The target was human nucleolar MIF4G domain-containing protein 1 (NOM1).

Target sequence: KKHVKGLLNRLSEPNMASISGQLEELYMAHSRKDMNDTLTSALMGACVTASAMPSRLMMEHVLLVSILHHTVGIEVGAHFLEAVVRKFDAIYKYGSEGKECDNLFTVIAHLYNFHVVQSLLIFDILKKLIGTFTEKDIELILLMLKNVGFSLRKDDALSLKELITEAQTKASGAGSEFQDQTRIRFMLETMLALKNND

Starting nanobody binder, numbered sequentially along the chain: EVQLVESGGGLVKPGGSLRLSCAASGFTFSRYSMAWFRQAPGKEREFVSAISYSGSTTYADSVKGRFTISRDNAKNSLYLQMNSLRAEDTAVYYCARGIPYLRHAFDYWGQGTLVTVSS

This is the structural model for those sequences.
């Protein structure tokens, strides 16, 4: 466990191949379950914290998952994704500290952009946020669209169109509950720009 | 119980066509990506084509332009239209279901249907 944490603490783009190679060797020397448990725990602890994480560092950690998913086996990505989904559920039910939720959403966006997860996951999350439609939900929708919106349109333009319709309907019904309509309007404008662009 | 049952394989001459079907049951078909793989004797199973839950398609370079994957969510069925068949296409063809939310990861496989392309 501490060896894995040490490798992750040193991770950067220039040493990605070396670090991934050392992790592959550990996978060959230890049980896959123990390695998946250890790696997932270390990655979640590094990436999903209350503190802001530099964008490039977060991306590098998620890229490592994508590399190992390909080189070691799909169970690496599956195990990590399971932890991410469980954390999402916990944050959604019980709240989160500081930047924890933002960091989690950024991890999910990178998993999508690095082709580990399907667009269906992103749409399911966005639909849930639209359903609850709080001010925090609107900010999380905007964060996700900033990171993956263009790719979503390319992957599934129809689902994006349906999502926009749901958001418009919800916005129409929510006007009196919000003190500031500016963020709702910006969300709808962002979505429409994604639909109409390219 | 998840079940995937392939059909439509057979013997065909080079340049001919076949259409494979995969009947799916035991899960909500429309929420899953689906794929075709094939395995020739003595070779490893190789990717042929995939179709996402939303209808987006990908193809191996060796079949692009000749094979068309499609799905009918109302019939819980996956299809592979194979045109301009070559001897190299001879293999057992398998239907596979994607693991939820993951790309290029598959958890259930059919028993396969044999396609033989021969003069």
């Amino acid at each position: 466990k501490k060896h894995v944490k040490g490798l992750l603490n040193r991770l950067s783009e220039p040493n990605m191949a070396s670090i991934s190679g050392q992790l592959e060797e550990l996978y060959m020397a230890h049980s896959r379950k123990d390695m998946n448990d250890t790696l997932t725990s270390a990655l979640m602890g590094a990436c999903v914290t209350a503190s802001a994480m530099p964008s490039r560092l977060m991306m590098e950690h998620v890229l490592l998952v994508s590399i190992l998913h390909h080189t070691v086996g799909i169970e690496v990505g599956a195990h990590f994704l399971e932890a991410v989904v469980r954390k999402f559920d916990a944050i959604y039910k019980y709240g989160s500290e500081g930047k924890e939720c933002d960091n989690l959403f950024t991890v999910i966006a990178h998993l999508y952009n690095f082709h580990v997860v399907q667009s269906l996951l992103i749409f399911d999350i966005l639909k849930k946020l639209i359903g609850t439609f709080t001010e925090k939900d609107i900010e999380l929708i905007l964060l996700m669209l900033k990171n993956v919106g263009f790719s979503l349109r390319k992957d599934d333009a129809l689902s994006l169109k349906e999502l926009i319709t749901e958001a418009q309907t919800k916005a129409s019904g929510a006007g009196s509950e919000f003190q500031d309509q500016t963020r709702i309007r910006f969300m709808l404008e962002t979505m429409l720009a994604l639909k109409n662009n390219d | 119980e998840v079940q995937l049952v392939e059909s439509g394989g057979g013997l065909v001459k080079p340049g001919g066509s076949l259409r494979l079907s995969c009947a799916a049951s035991g899960f909500t078909f429309s929420r899953y990506s689906m794929a075709w793989f094939r395995q020739a004797p003595g070779k490893e199973r190789e990717f042929v084509s995939a179709i996402s839950y939303s209808g987006s398609t990908t193809y191996a370079d060796s079949v692009k332009g000749r094979f068309t994957i499609s799905r009918d969510n109302a019939k819980n069925s996956l299809y592979l239209q194979m045109n301009s068949l070559r001897a190299e296409d001879t293999a057992v063809y398998y239907c596979a279901r994607g693991i939820p939310y993951l790309r290029h990861a598959f958890d259930y496989w059919g028993q396969g249907t044999l396609v033989t392309v021969s003069s």

All structures and binding effects described here were computed, and none was measured in an experiment.

## Design 1

The binder received four replacements: Y to I at position 53, P to L at 100, L to Y at 102 and R to Y at 103. Predicted binding was far weaker, and the starting design was retained. Originally, L102 in the binder's CDR3 loop lay against target A78, L81 and V116, while binder R103 ran along target H115 to Q118 and formed a salt bridge with D155. Binder Y53 hydrogen-bonded to target S119 and D156. Bulky tyrosines may have disrupted the CDR3 fit, but no reliable complex emerged to show this.

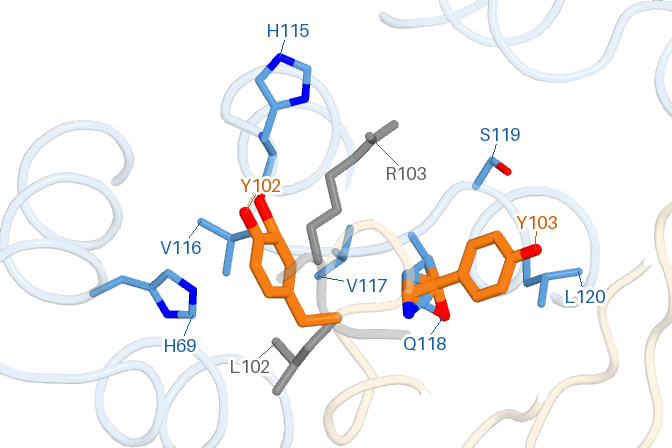
L to Y at position 102 and R to Y at 103, with old side chains gray, new ones orange and target H69 and H115 to L120 blue. Each close-up shows one of several predicted models, with close polar atoms joined by dashes; the text goes by what most predictions agree on, which may be fewer bonds.

## Design 2

Replacing S with T at positions 33 and 52, K with E at 64 and P with Q at 100 made predicted binding slightly stronger, and all four were carried forward. In CDR1, T33 preserved serine's hydrogen bond to target Q118. Binder positions 52 and 64 had no lasting target contact, and position 100 still only grazed target L81, so the contacts left the gain unexplained.

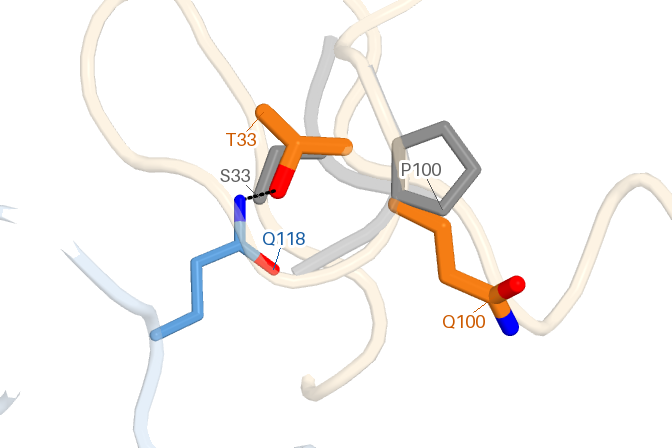
S to T at position 33 and P to Q at 100, with target Q118.

## Design 3

With R to H at positions 31 and 103 and L to S at 102, predicted binding was far weaker, and the design was discarded. Binder R31 had formed a salt bridge with target D124, which a shorter, mostly neutral histidine would struggle to reproduce. Serine likewise lacked the hydrophobic bulk of binder L102. The complex could not be modelled confidently, leaving each replacement's share unknown.

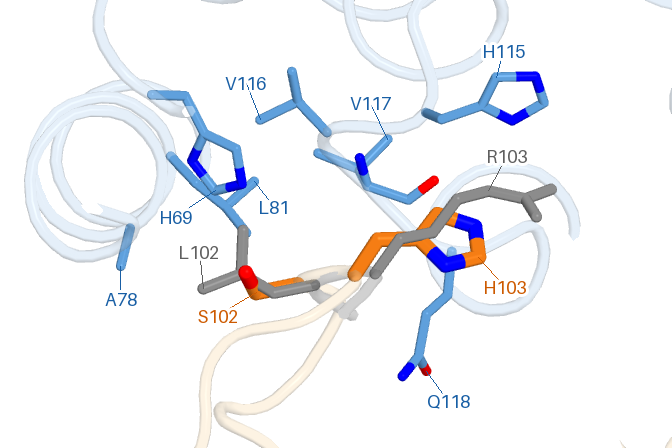
R to H at position 103 and L to S at 102, with target residues including A78, L81 and H115 to Q118.

## Design 4

G to D at position 98, Q to L at 100 and H to D at 104 gave slightly weaker predicted binding and were not kept. Binder D98 gained a hydrogen bond to target Q118, as did binder R103 to target H115, while the other replaced residues touched the target only lightly. The cost of bringing carboxylates near the interface, or of losing glycine's flexibility, may have outweighed the new bonds.

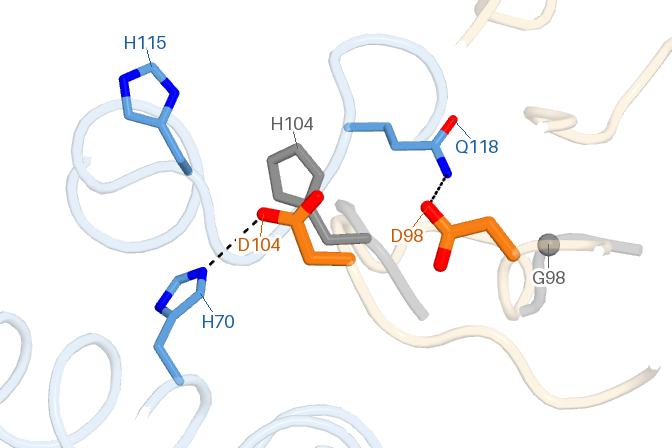
H to D at position 104 and G to D at 98, with target H70, H115 and Q118.

## Design 5

After Q to K at position 100, Y to W at 101 and H to D at 104, predicted binding was essentially unchanged, leaving design 2 as the best design so far. Binder W101 retained tyrosine's packing against target L120 and L121 and a hydrogen bond to D124, and it also reached V85. Binder R103, however, lost some contacts with target V116 to Q118, possibly cancelling any benefit.

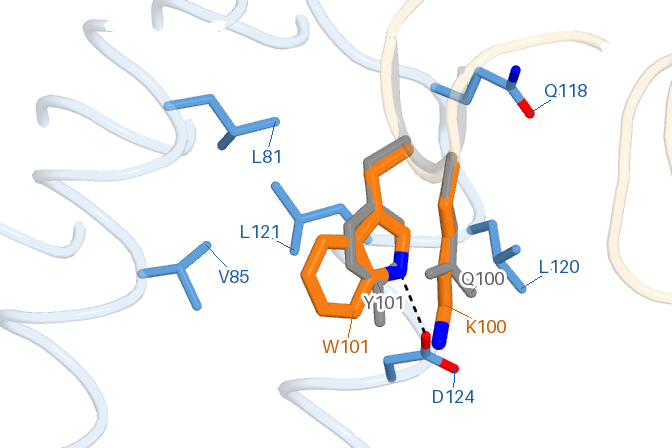
Y to W at position 101 and Q to K at 100, with target residues including V85, L120, L121 and D124.

## Design 6

I to L at position 99, Q to M at 100 and H to D at 104 produced stronger predicted binding and became part of the best design so far. The backbones of binder L99 and M100 hydrogen-bonded to target Q118, while that of binder L102 ceased to. The methionine also rested on target L120, and the aspartate formed a hydrogen bond with target H70. Both hydrophobic and polar contacts may have helped, but their effects were not separated.

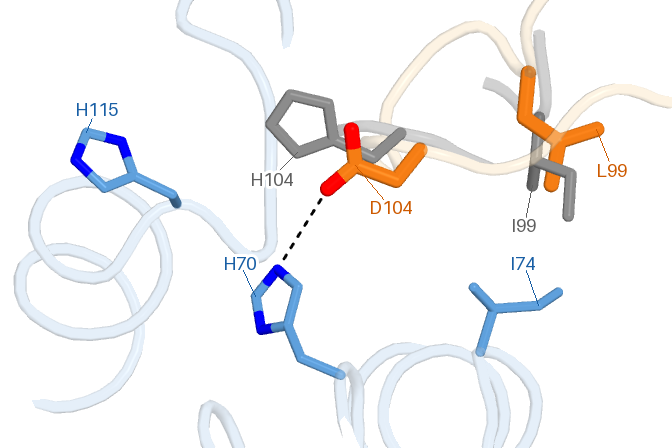
H to D at position 104 and I to L at 99, with target H70, I74 and H115.

## Design 7

This design combined S to H at position 54, S to F at 56 and Y to F at 101. Its predicted binding was much weaker, and it was dropped. The small CDR2 serines had sat beside target D155 and D156, where two rings may have been hard to accommodate. Phenylalanine at 101 also lacked tyrosine's hydroxyl for bonding to target D124. No dependable binding arrangement was found to distinguish these explanations.

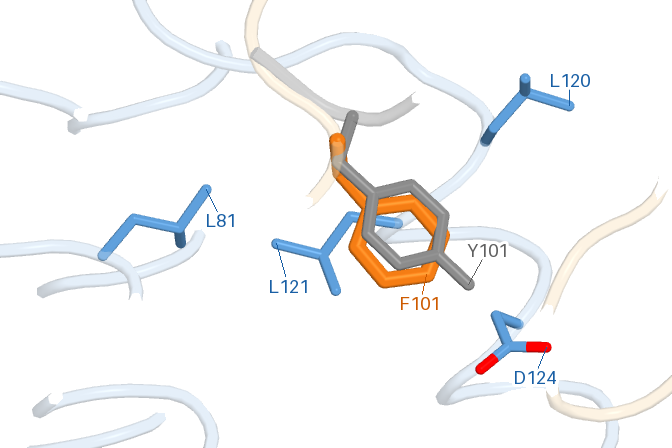
Y to F at position 101, with target L81, L120, L121 and D124.

## Design 8

S to Y at position 56, L to I at 99 and Y to S at 108 left predicted binding about the same, so design 6 stayed in place. Binder Y56 lay against target D155 and D156 and hydrogen-bonded to the A157 backbone, suggesting that a ring could fit here. Losses elsewhere may have offset this, including the contacts of binder M100 with target Q118 and L120.

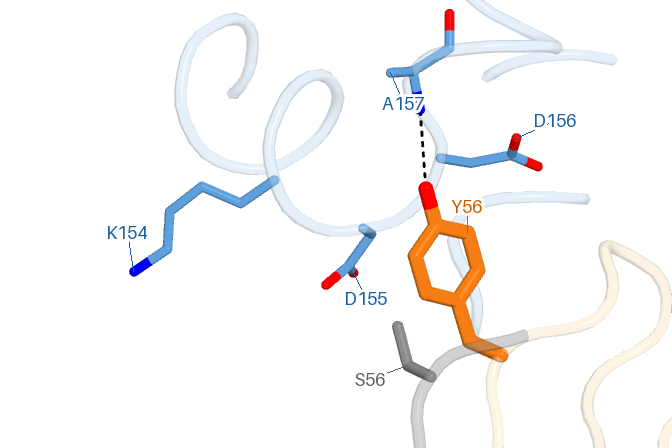
S to Y at position 56, with target K154 to A157.

## Design 9

Two replacements, T to Y at position 33 and Y to Q at 53, made predicted binding far weaker and were rejected. Binder T33 had hydrogen-bonded to target Q118, and binder Y53 had covered part of target L120. Crowding at the first site and loss of a ring at the second were plausible causes, although the binder could not be placed reliably.

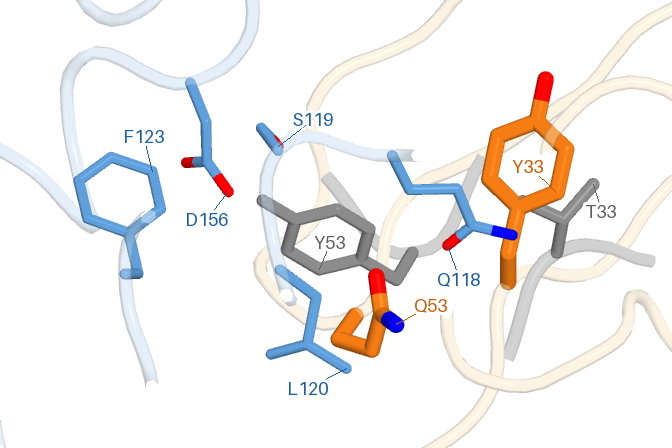
Y to Q at position 53 and T to Y at 33, with target Q118 to L120, F123 and D156.

## Design 10

With L to I at position 99, M to I at 100 and Y to V at 108, predicted binding was slightly stronger, making this the best design so far. Binder positions 99 and 100 lost their backbone hydrogen bonds to target Q118. The first isoleucine merely brushed target I74, the second brushed L81 and L120, and the valine made no steady contact. The contacts did not account for the improvement.

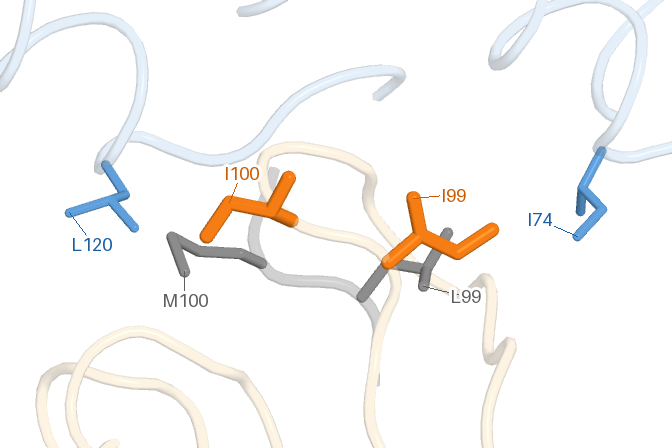
M to I at position 100 and L to I at 99, with target I74 and L120.

## Design 11

A to S at position 105 made no appreciable difference to predicted binding and was not adopted. Serine kept alanine's contact with target I74 and added a hydrogen bond to H69. A hydroxyl gives up bonds to water on entering an interface, which may explain the lack of a net gain.

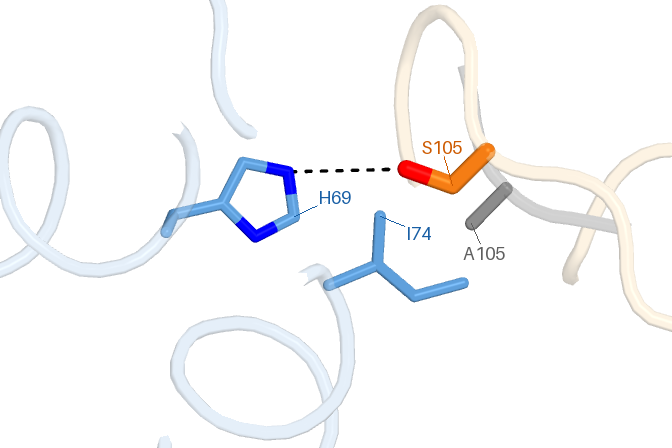
A to S at position 105, with target H69 and I74.

## Design 12

F to R at position 27, T to I at 33 and V to I at 108 yielded slightly weaker predicted binding, and design 10 was retained. Of these binder positions, only 33 steadily contacted the target. Isoleucine still lay against target Q118 but could not supply threonine's hydrogen bond. That loss may have contributed, as may the reduced packing of binder R103 against target V116 and Q118.

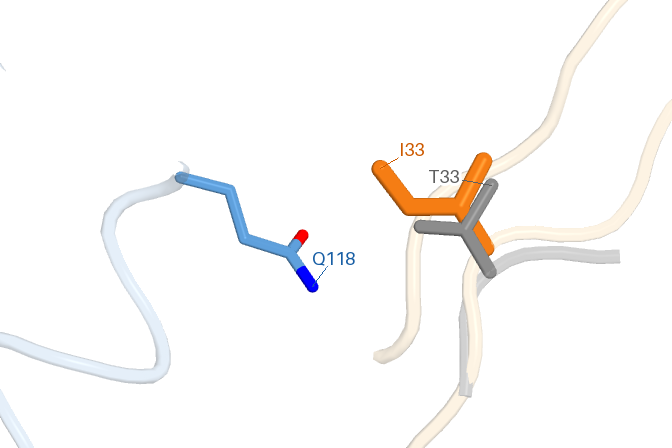
T to I at position 33, with target Q118.

## Design 13

Following R to K at position 97, predicted binding stayed level, and arginine was kept. Neither side chain made persistent contact with the target, and the replacement conserved the positive charge, consistent with a neutral result.

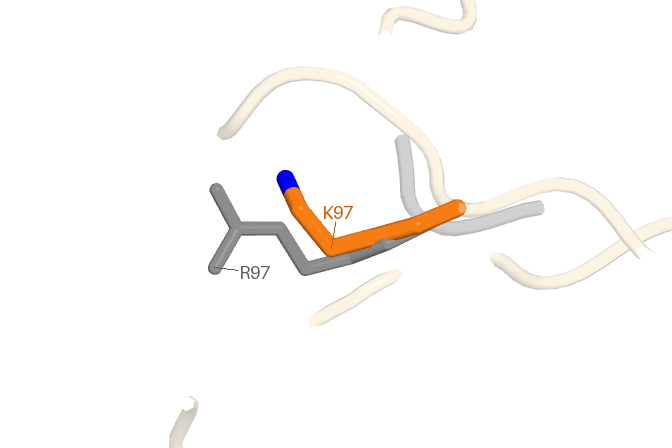
R to K at position 97, with no target residue near enough to be drawn.

## Design 14

F to R at position 27, S to T at 54 and V to I at 108 left predicted binding comparable to that of design 10 and were set aside. Binder T54 touched target D156 more lightly than serine had, and binder Y53 lost its hydrogen bond to that residue, while binder L102 gained contact with target G77. Because the replacements at 27 and 108 also appeared in design 12, the comparison pointed tentatively to I33 as the earlier liability.

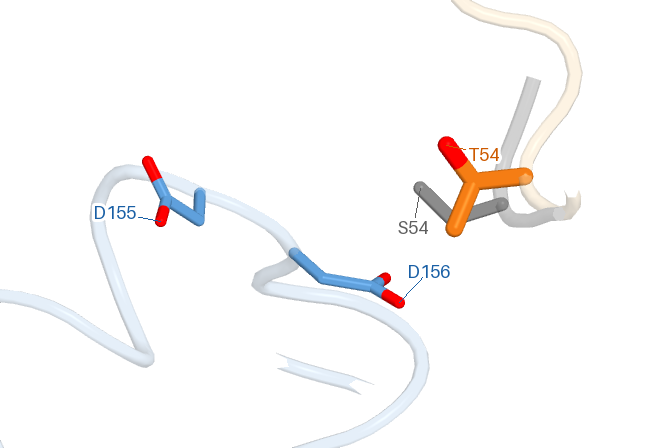
S to T at position 54, with target D155 and D156.

## Design 15

Pairing Y to W at position 101 with R to L at 103 gave weaker predicted binding, and neither was carried forward. Tryptophan again reached target V85 and hydrogen-bonded to D124. Leucine kept the backbone bond to target V116 and the contact with H115, but lost arginine's packing along V116 to Q118. As W101 had been tolerated in design 5, losing the long, positively charged arginine was the likelier cause.

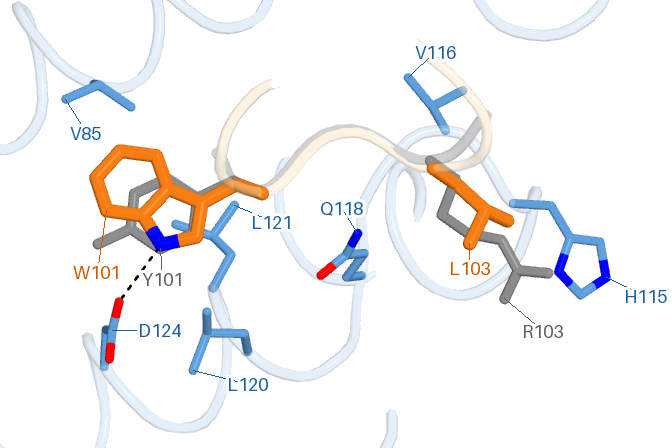
Y to W at position 101 and R to L at 103, with target residues including V85, H115, V116 and D124.

## Design 16

Y to F at position 53 made predicted binding slightly stronger and gave the best design so far. The ring stayed against target L120 but lost its hydrogen bonds to S119, D156 and the L120 backbone, while binder S54 gained one to target D156. The hydrophobic ring appeared to be the useful part, and the hydroxyl's bonds may not have repaid the cost of burying it.

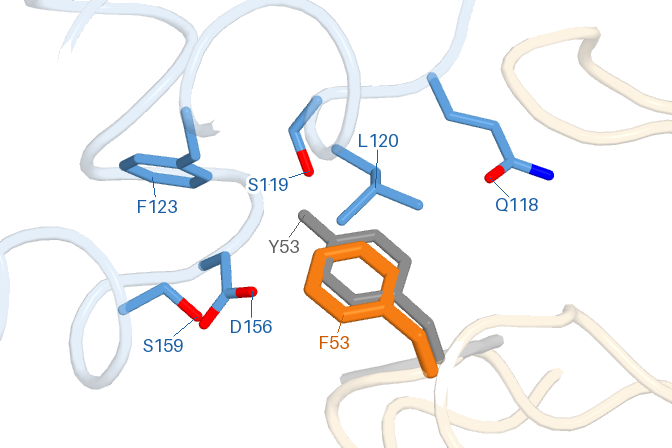
Y to F at position 53, with target residues including S119, L120, F123 and D156.

## Design 17

With Y to F at position 101 alone, predicted binding was weaker, so tyrosine stayed. Phenylalanine preserved the backbone bond to target Q118 and the packing against L120 and L121, but no longer bonded to or lay against D124. Binder I100 and L102 also lost packing against target L120 and L81, respectively. This hydroxyl seemed valuable, probably as a hydrogen-bond donor to the target's carboxylate.

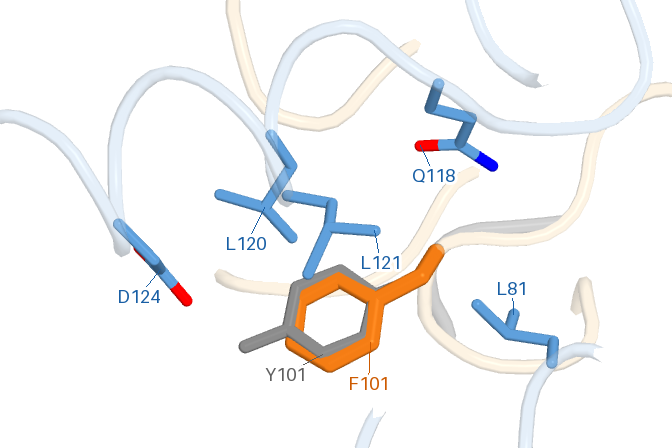
Y to F at position 101, with target L81, Q118, L120, L121 and D124.

## Design 18

T to S at position 33 restored the starting residue. Predicted binding was probably weaker, and threonine was retained. Both residues hydrogen-bonded to target Q118, and binder F53 and S54 even gained packing, so the contacts offered no clear reason. Threonine's branched side chain may have held its hydroxyl more steadily.

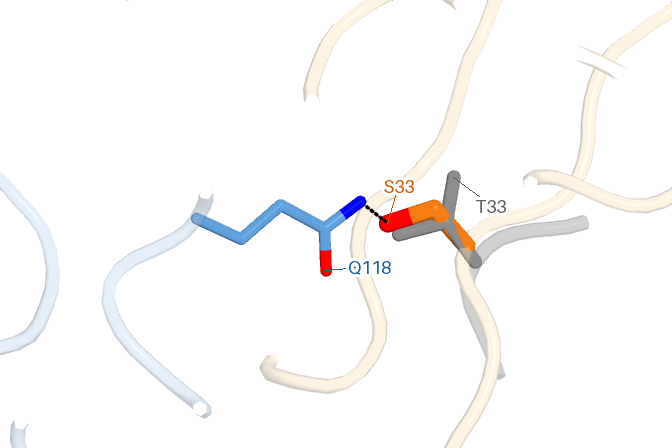
T to S at position 33, with target Q118.

## Design 19

F to R at position 27, F to Y at 53 and V to Y at 108 resulted in slightly weaker predicted binding and were not kept. Binder Y53 regained hydrogen bonds to target S119 and the L120 backbone, while binder S54 lost its bond to target D156. This agreed with design 16, although indirect effects from positions 27 and 108, which lacked steady target contacts, could not be excluded.

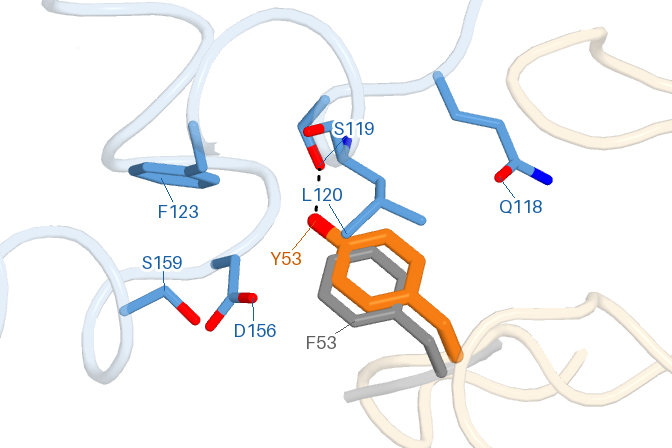
F to Y at position 53, with target residues including S119, L120, F123 and D156.

## Final design and target preferences

Design 16 was the best overall, with far stronger predicted binding than the starting design and an interface modelled with moderate confidence. It carried S to T at positions 33 and 52, Y to F at 53, K to E at 64, P to I at 100, H to D at 104 and Y to V at 108.

Final sequence: EVQLVESGGGLVKPGGSLRLSCAASGFTFSRYTMAWFRQAPGKEREFVSAITFSGSTTYADSVEGRFTISRDNAKNSLYLQMNSLRAEDTAVYYCARGIIYLRDAFDVWGQGTLVTVSS

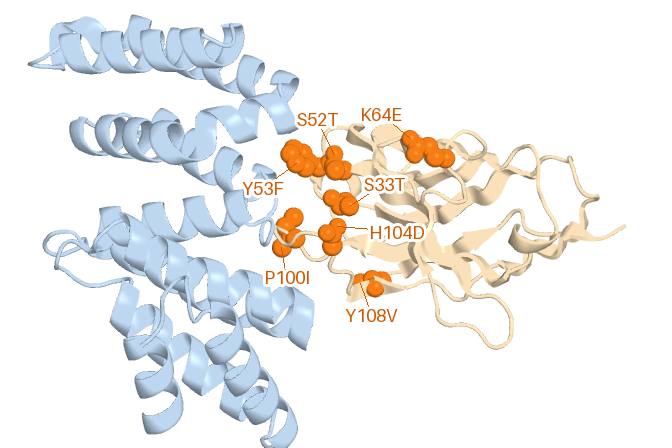
The whole final complex, with the target pale blue, the binder pale orange and side chains that differ from the start as orange spheres.

The predictions favored a binder anchored by CDR3 positions 101 to 103, whose backbone hydrogen-bonded to target V116 and Q118. Position 101 suited an aromatic residue able to lie against target L120 and L121 while donating a hydrogen bond to D124, meaning tyrosine or possibly tryptophan. Leucine at 102 matched the hydrophobic patch of target A78, L81 and V116, and arginine at 103 extended along target H115 and V117.

Around this core, the predictions favored threonine at binder position 33 for bonding to target Q118, and phenylalanine at 53 against target L120. The best design also had R31 paired with target D124, a small polar residue at 54 beside target D156, and a hydrophobic residue at 100, although none of these was tested alone.

The predictions argued against removing the donor at binder position 101. They also disfavored combinations that replaced L102 or R103, put a bulky residue at 33 while removing the ring at 53, or introduced rings at both 54 and 56 alongside F101. Extra hydrogen bonds were not a dependable route to stronger predicted binding: the same tyrosine hydroxyl was worth keeping at position 101 and slightly better omitted at 53.